The binder covers a largely helical patch on the anti-sigma B factor antagonist of Actinacidiphila alni. Two stretches of the target chain form this surface, mixing leucine, valine and threonine side chains with charged groups and accessible backbone.

Target sequence: MLEADADGEQVRLEPQSDSRAVVVLASGDLDYETASVLDAALARAAEVADAVVVDLSAVDFADSTILHILTRARTRAETGSRALFLAGPLNDTLERLFEVTGLGDAFRFSPDRESALAAVPRKWQ

Starting minibinder, 63 residues: SRAEAEEQRRQLRELIEKARAKGEREAFIGSLERRYERLAYDYSEPFVALVREVIEITAELLA

Predicted complex (target, then binder):
Amino acid sequence: MLEADADGEQVRLEPQSDSRAVVVLASGDLDYETASVLDAALARAAEVADAVVVDLSAVDFADSTILHILTRARTRAETGSRALFLAGPLNDTLERLFEVTGLGDAFRFSPDRESALAAVPRKWQ
Amino acid sequence: SRAEAEEQRRQLRELIEKARAKGEREAFIGSLERRYERLAYDYSEPFVALVREVIEITAELLA
């Protein structure tokens, strides 16, 4: 079973035509059940792209479960020598989660997906 | 509790050393150091619970 089931309204994989990046768009409330869908999508993105951009701008709510998911994504990126970026803008709830835990400092944050994509190294051309 | 906070300080020291060895960013290491220092005087349950979560996630991150 591929991540096609993970591409519902809450998690969407968006390949980028002129870069080796994939945007993973997360939206809505990321609870315990949707966290596994996000995790699977991030794993698939890491298999097919040199850079993964996690777009968090449409997330309404998340608890510390998202931090575990992002941790696994960072480990995959490091293992594969791939880039991982988190893209905002974050709502107040998410900003507070990263601030209170201090774990936002463990990730590369961009203010939006366009900024993150601009930072992705172009491997060709 | 104080006993849990003392154990958390030992765990954080180990994680800080591991983070430095892996070349983690100074901002991230600094965030761990601040929690380490605060546990010397703050063992309230809300803070200890937060640190418990930070330790779990950080250990996974540095594994």

One stretch of the target runs from S64 to R74, the other from V100 to A106. The binder's third helix spans both, presenting L50, V54, I57 and L61 alongside the acidic E53, E56 and E60. Its second helix brings A27, F28 and R35 to the latter stretch. All structures and changes in binding described here are computed predictions, not experimental observations. Each variant is built from, and compared with, the best design so far, called the incumbent.

## Variant 1

For the binder carrying R25→S, R34→E and L50→I, association with the target is predicted to be more favorable than for the starting design. Loop residue 25 gives up a hydrogen bond to the backbone of target F107 but no longer holds a positive charge near target R108, which may relieve repulsion. Position 34 has no steady contact in either form, and I50 keeps target V100 while losing T101. Elsewhere, binder S31 gains a hydrogen bond to the target backbone at G102, as does binder R35 at E99 and T101. No single change can be credited, and all three are carried forward.

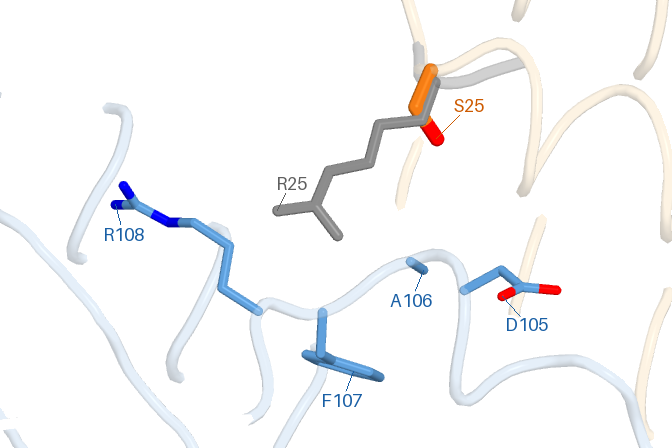
R25→S beside target D105, F107 and R108, with the old side chain gray, the new one orange and target residues blue. These views use one predicted model apiece and draw its polar contacts as dashes; only those that persist from model to model count as bonds in the text.

## Variant 2

With E24→Y, V54→T and E60→M, the binder falls far short of the incumbent in predicted binding. No reliable pose emerges, so only the old contacts can guide interpretation. Binder E24 and E60 form salt bridges with target R74 and R72, respectively, which neutral replacements cannot preserve. Threonine also adds polarity where V54 rests against target T101.

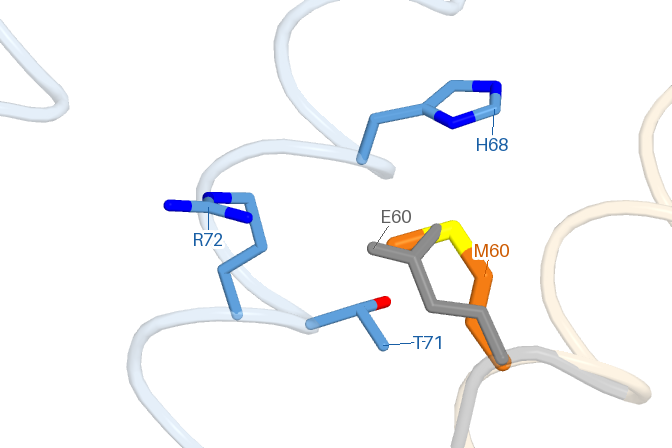
E60→M with target H68, T71 and R72.

## Variant 3

Together, A27→Y and E53→K appear to impair modelled binding. Tyrosine lies against target D105 as alanine does, and lysine retains the hydrogen bond to target S64 while also packing against it. These contacts do not explain the decline.

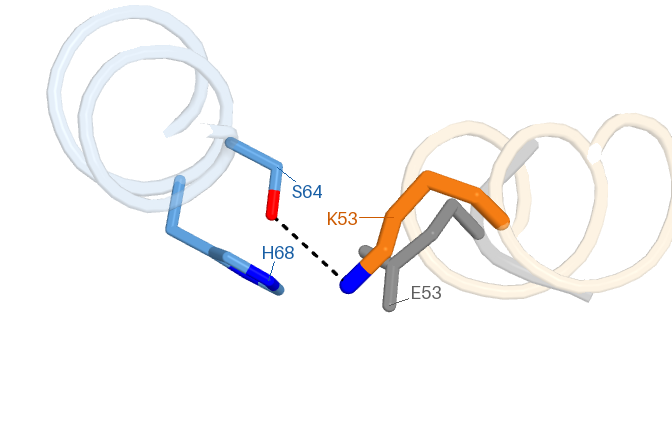
E53→K with target S64 and H68.

## Variant 4

Relative to the incumbent, S25→R, Y43→S and I50→L make the predicted interaction weaker. Arginine hydrogen-bonds to the backbone of target D105, a residue that serine only grazes, and leucine reaches target T101 as well as V100. Loop position 43 has no lasting contact either way. Added contacts evidently do not guarantee a better design, and the source of the penalty is unclear.

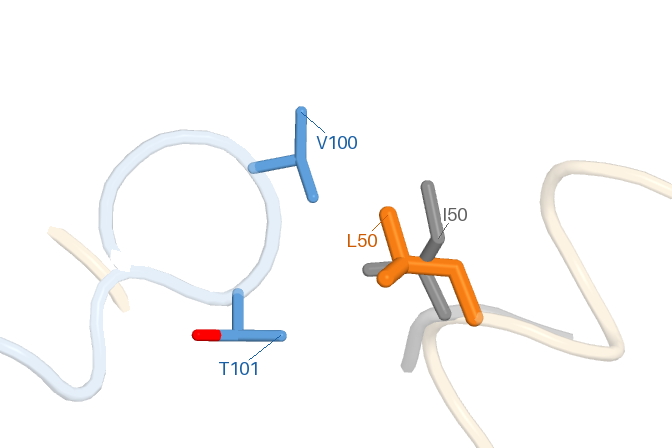
I50→L with target V100 and T101.

## Variant 5

The variant with A27→S and F28→W, modelled in complex with the target, is seemingly a weaker binder than the incumbent. Serine stays against target D105. Tryptophan keeps target D105 and A106 but loses L103, suggesting that the larger ring fits this hydrophobic spot less well. The hydrogen bond to target H68 also passes from binder E60 to E53.

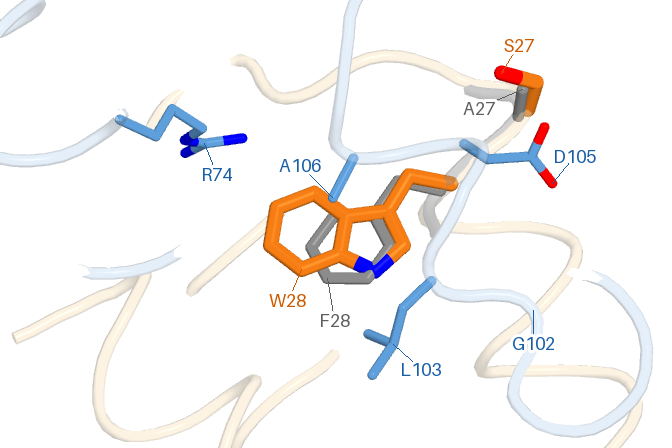
F28→W and A27→S with target L103, D105 and A106.

## Variant 6

With S31→P and E53→K, computed association is strongly disfavored relative to the incumbent. The binder cannot be placed with confidence. In the incumbent, S31 touches target G102 and hydrogen-bonds to its backbone, while E53 bonds to target S64. Proline lacks serine's hydroxyl and may distort the second helix. It is the likelier culprit, since variant 3 keeps a defined pose with K53.

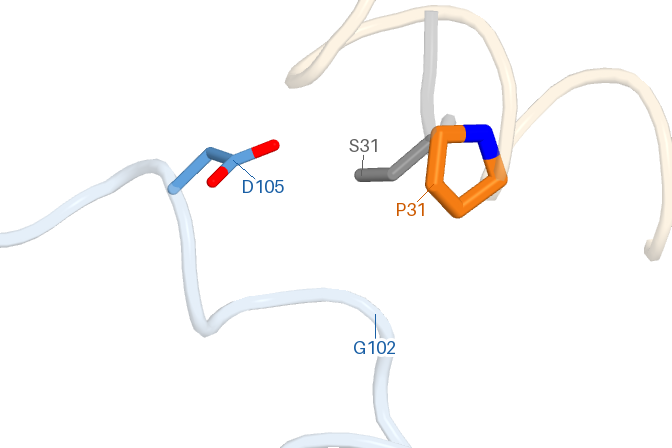
S31→P with target G102 and D105.

## Variant 7

A binder carrying E56→Y and I57→L is predicted to underperform the incumbent in binding the target. Position 56 still meets target H68, and position 57 still meets target L67, H68 and L103. The losses lie on the second helix, where S31 leaves target G102 and R35 loses its bond to the backbone of target E99. Altered side-chain shapes on one helix may thus shift how its neighbor sits.

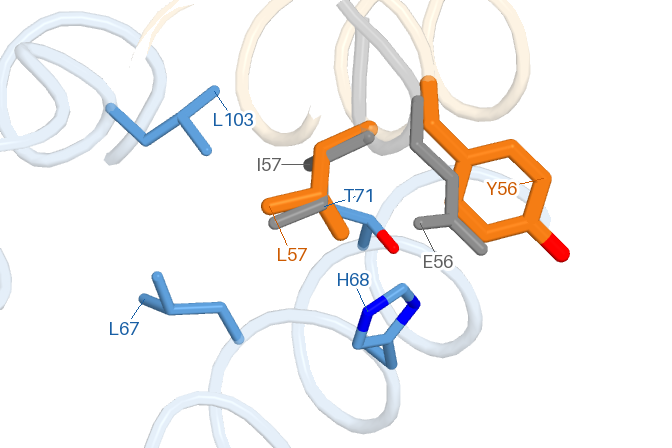
I57→L and E56→Y with target L67, H68 and L103.

## Variant 8

The combination of F28→L, S31→G and L61→I appears to impair predicted binding severely. Leucine at 28 retains target A106 but loses L103 and D105, glycine gives up target G102, and isoleucine at 61 keeps target T71 without R74. Packing thins at every changed site, and glycine may also loosen the helix.

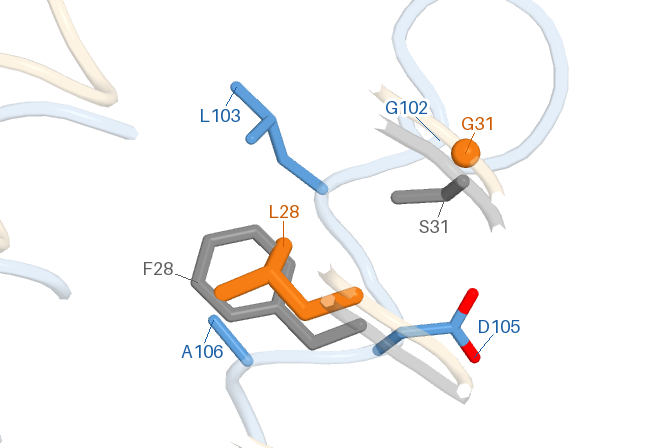
F28→L and S31→G with target G102, L103, D105 and A106.

## Variant 9

Compared with the incumbent, E56→Q and L61→Y make the computed interaction much weaker. No dependable arrangement of the complex is found. In the incumbent, E56 lies against target H68, and L61 against target T71 and R74. Tyrosine may be too bulky for the latter site, though its effect cannot be separated from the loss of charge at 56.

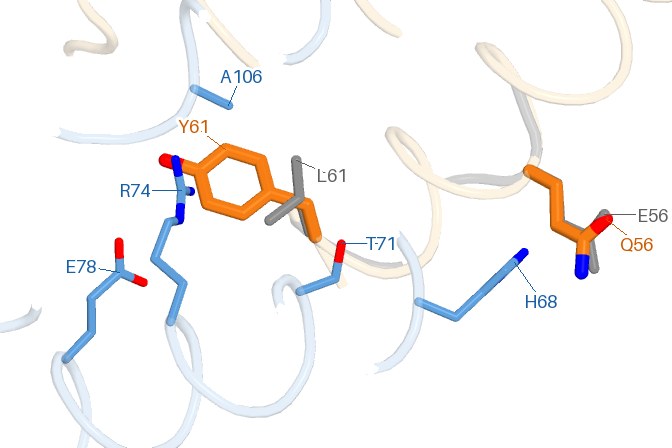
L61→Y and E56→Q, laid onto the incumbent's pose, with target H68, T71 and R74.

## Variant 10

Modelled with the target, the variant bearing A27→H, V54→Y and L61→H is seemingly a far weaker binder. Its placement is uncertain. Rings replace aliphatic side chains that rest on target D105, on T101, and on T71 and R74, respectively, so crowding or added polarity could be responsible.

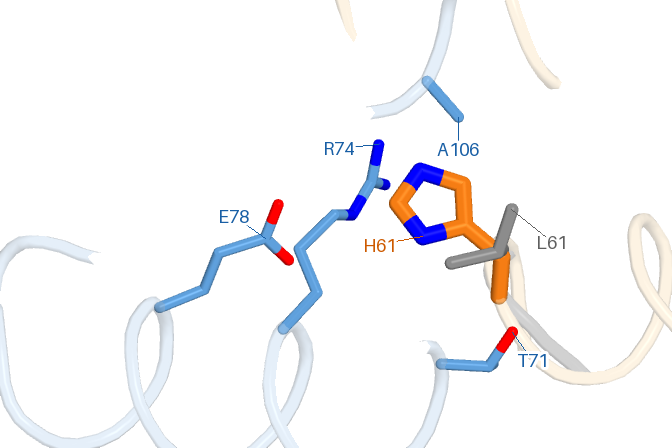
L61→H, laid onto the incumbent's pose, with target T71, R74, E78 and A106.

## Variant 11

For the binder carrying R35→K and I50→L, predicted association is favored over the incumbent. Lysine loses arginine's bond to the backbone of target E99 but keeps those to V100 and T101, and still lies against T101. Its positive charge plausibly suits the carbonyl oxygens at the end of this target helix. Leucine adds packing against target T101. Meanwhile, binder S25 gains a bond to the backbone of target D105, binder E24 is no longer near the like charge of target E78, and binder S31 leaves target G102.

Because I50→L also occurs in the unsuccessful variant 4, leucine is no assurance of improvement, and neither change is tested alone. Both are carried forward in the new incumbent.

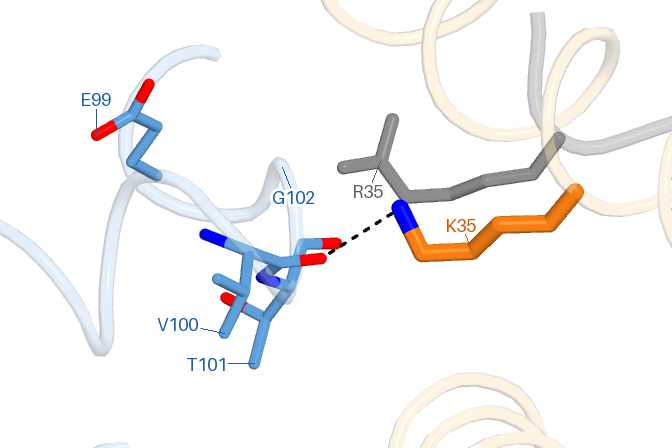
R35→K with target E99, V100, T101 and G102.

## Variant 12

With F28→Y, E56→P and I57→S, the binder is expected to bind far less well than the new incumbent. No trustworthy pose results. Proline may bend the third helix where E56 meets target H68, and serine is a small, polar substitute for an isoleucine seated against target L67, H68 and L103. Tyrosine adds a hydroxyl to the ring that also covers target L103.

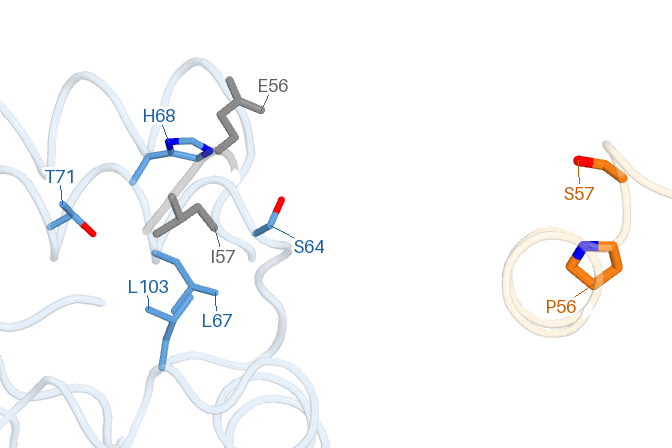
I57→S and E56→P, laid onto the incumbent's pose, with target L67, H68 and L103.

## Variant 13

F28→Y paired with L61→A appears to impair computed binding. Tyrosine preserves packing with target L103, D105 and A106 but loses G102. Alanine only brushes target T71, R74 and T75, suggesting that it is too short to replace leucine. Binder K22 gains a salt bridge to target E78, but like charges also approach: binder K22 nears target R74, and binder E24 nears target E78.

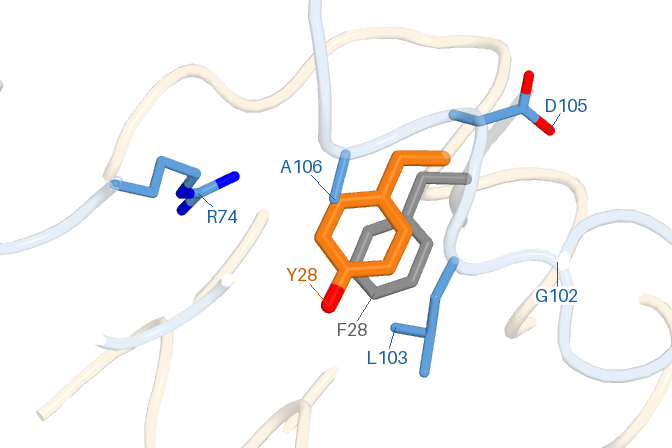
F28→Y with target G102, L103, D105 and A106.

## Variant 14

Relative to the incumbent, K35→Y and T58→Y make the predicted interaction far weaker. The bound geometry is unresolved. The first change removes the amino group that bonds to the target backbone at V100 and T101. The second puts a large ring where threonine only skims target L103, possibly crowding the interface.

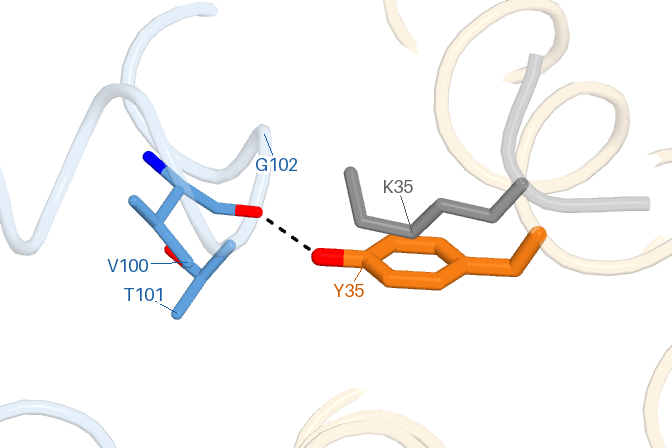
K35→Y with target V100, T101 and G102.

## Variant 15

The E24→Q, F28→L and K35→L variant is, as modelled, a much weaker binder. The salt bridge to target R74 becomes a hydrogen bond, and leucine at 28 again reaches only target A106. Leucine at 35 has no side-chain donor for the target backbone and scarcely meets target T101. New contacts, including those of binder S31 with target G102 and D105, apparently fail to compensate.

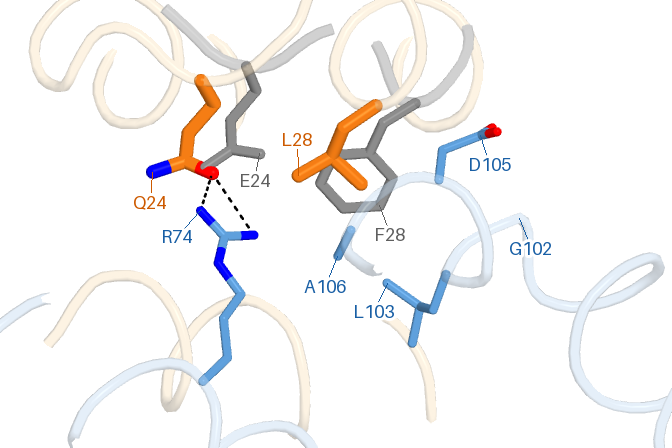
F28→L and E24→Q with target R74, L103, D105 and A106.

## Variant 16

For the binder with K35→Q and E56→D, predicted association is disfavored relative to the incumbent. Neutral glutamine keeps the bond to the backbone of target T101 but loses the packing there and the bond to V100. Aspartate, one methylene shorter than glutamate, makes no steady contact with target H68. Either loss may outweigh the contacts that binder S31 gains with target G102 and D105.

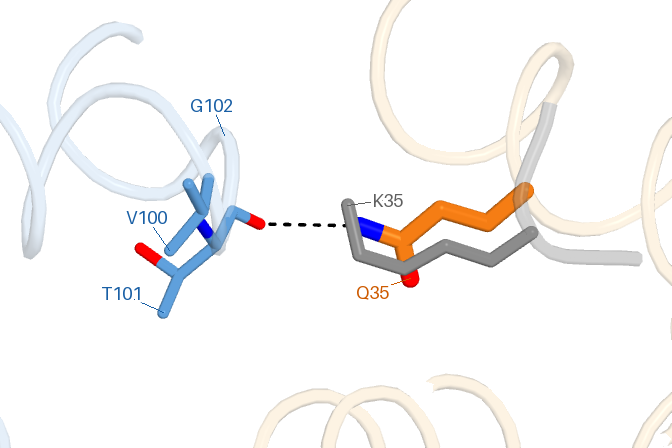
K35→Q with target V100, T101 and G102.

## Variant 17

The binder carrying F28→K and E53→S greatly underperforms the incumbent in predicted binding. Lysine merely grazes target D105, whereas phenylalanine covers G102, L103, D105 and A106. Nearby, binder E24 loses its salt bridge to target R74, and binder S25 and A27 lose their contacts with target D105. Serine at 53 still bonds to target S64 and adds H68, so the missing ring is the more plausible cause.

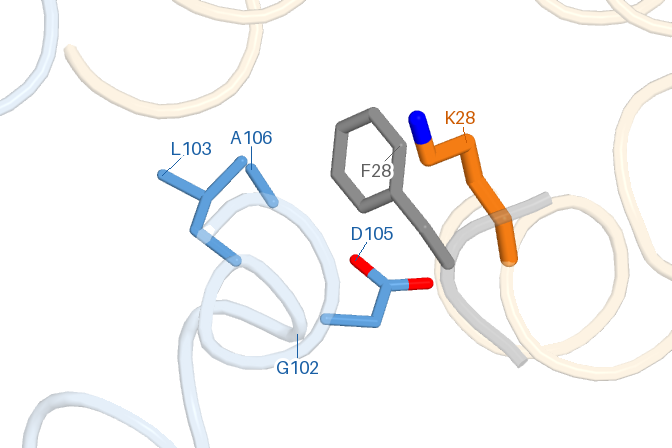
F28→K with target G102, L103, D105 and A106.

## The resulting design and its interface

The best design overall is variant 11: SRAEAEEQRRQLRELIEKARAKGESEAFIGSLEEKYERLAYDYSEPFVALVREVIEITAELLA

It differs from the start by R25→S, R34→E and R35→K, with position 50 restored to leucine. Its interface is modelled with confidence, and its predicted binding is far better than that of the starting design.

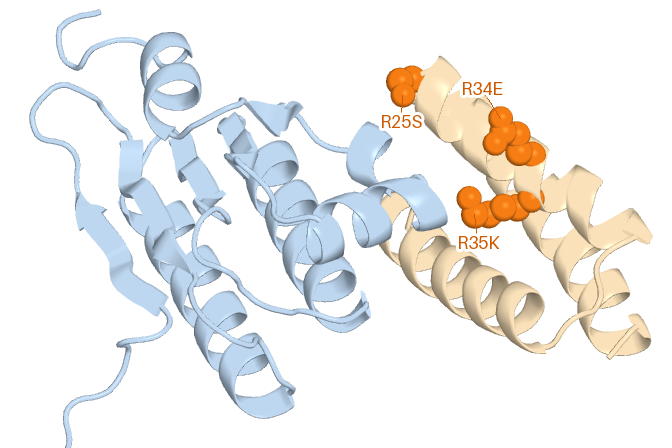
The whole final complex, with the target pale blue, the binder pale orange and side chains that differ from the start as orange spheres.

The predictions favor a closely fitted hydrophobic center, although each position's preference is inferred from changes made in groups. Binder F28 and I57 share target L103, with I57 extending to target L67 and H68. Medium aliphatic side chains flank them: L50 and V54 around target V100 and T101, and L61 against target T71 and R74. Isoleucine also appears tolerable at 50.

Around this center, the favored binder has glutamates at 24 and 60 to pair with target R74 and R72, and at 53 and 56 to reach target S64 and H68. It offers the target backbone a serine at 25 and a long, positive hydrogen-bond donor at 35, lysine in the best design. The predictions argue against replacing F28, shrinking I57 or L61, putting rings at 54, 58 or 61, removing the charge at 24, 35 or 60, and introducing proline into either contacting helix.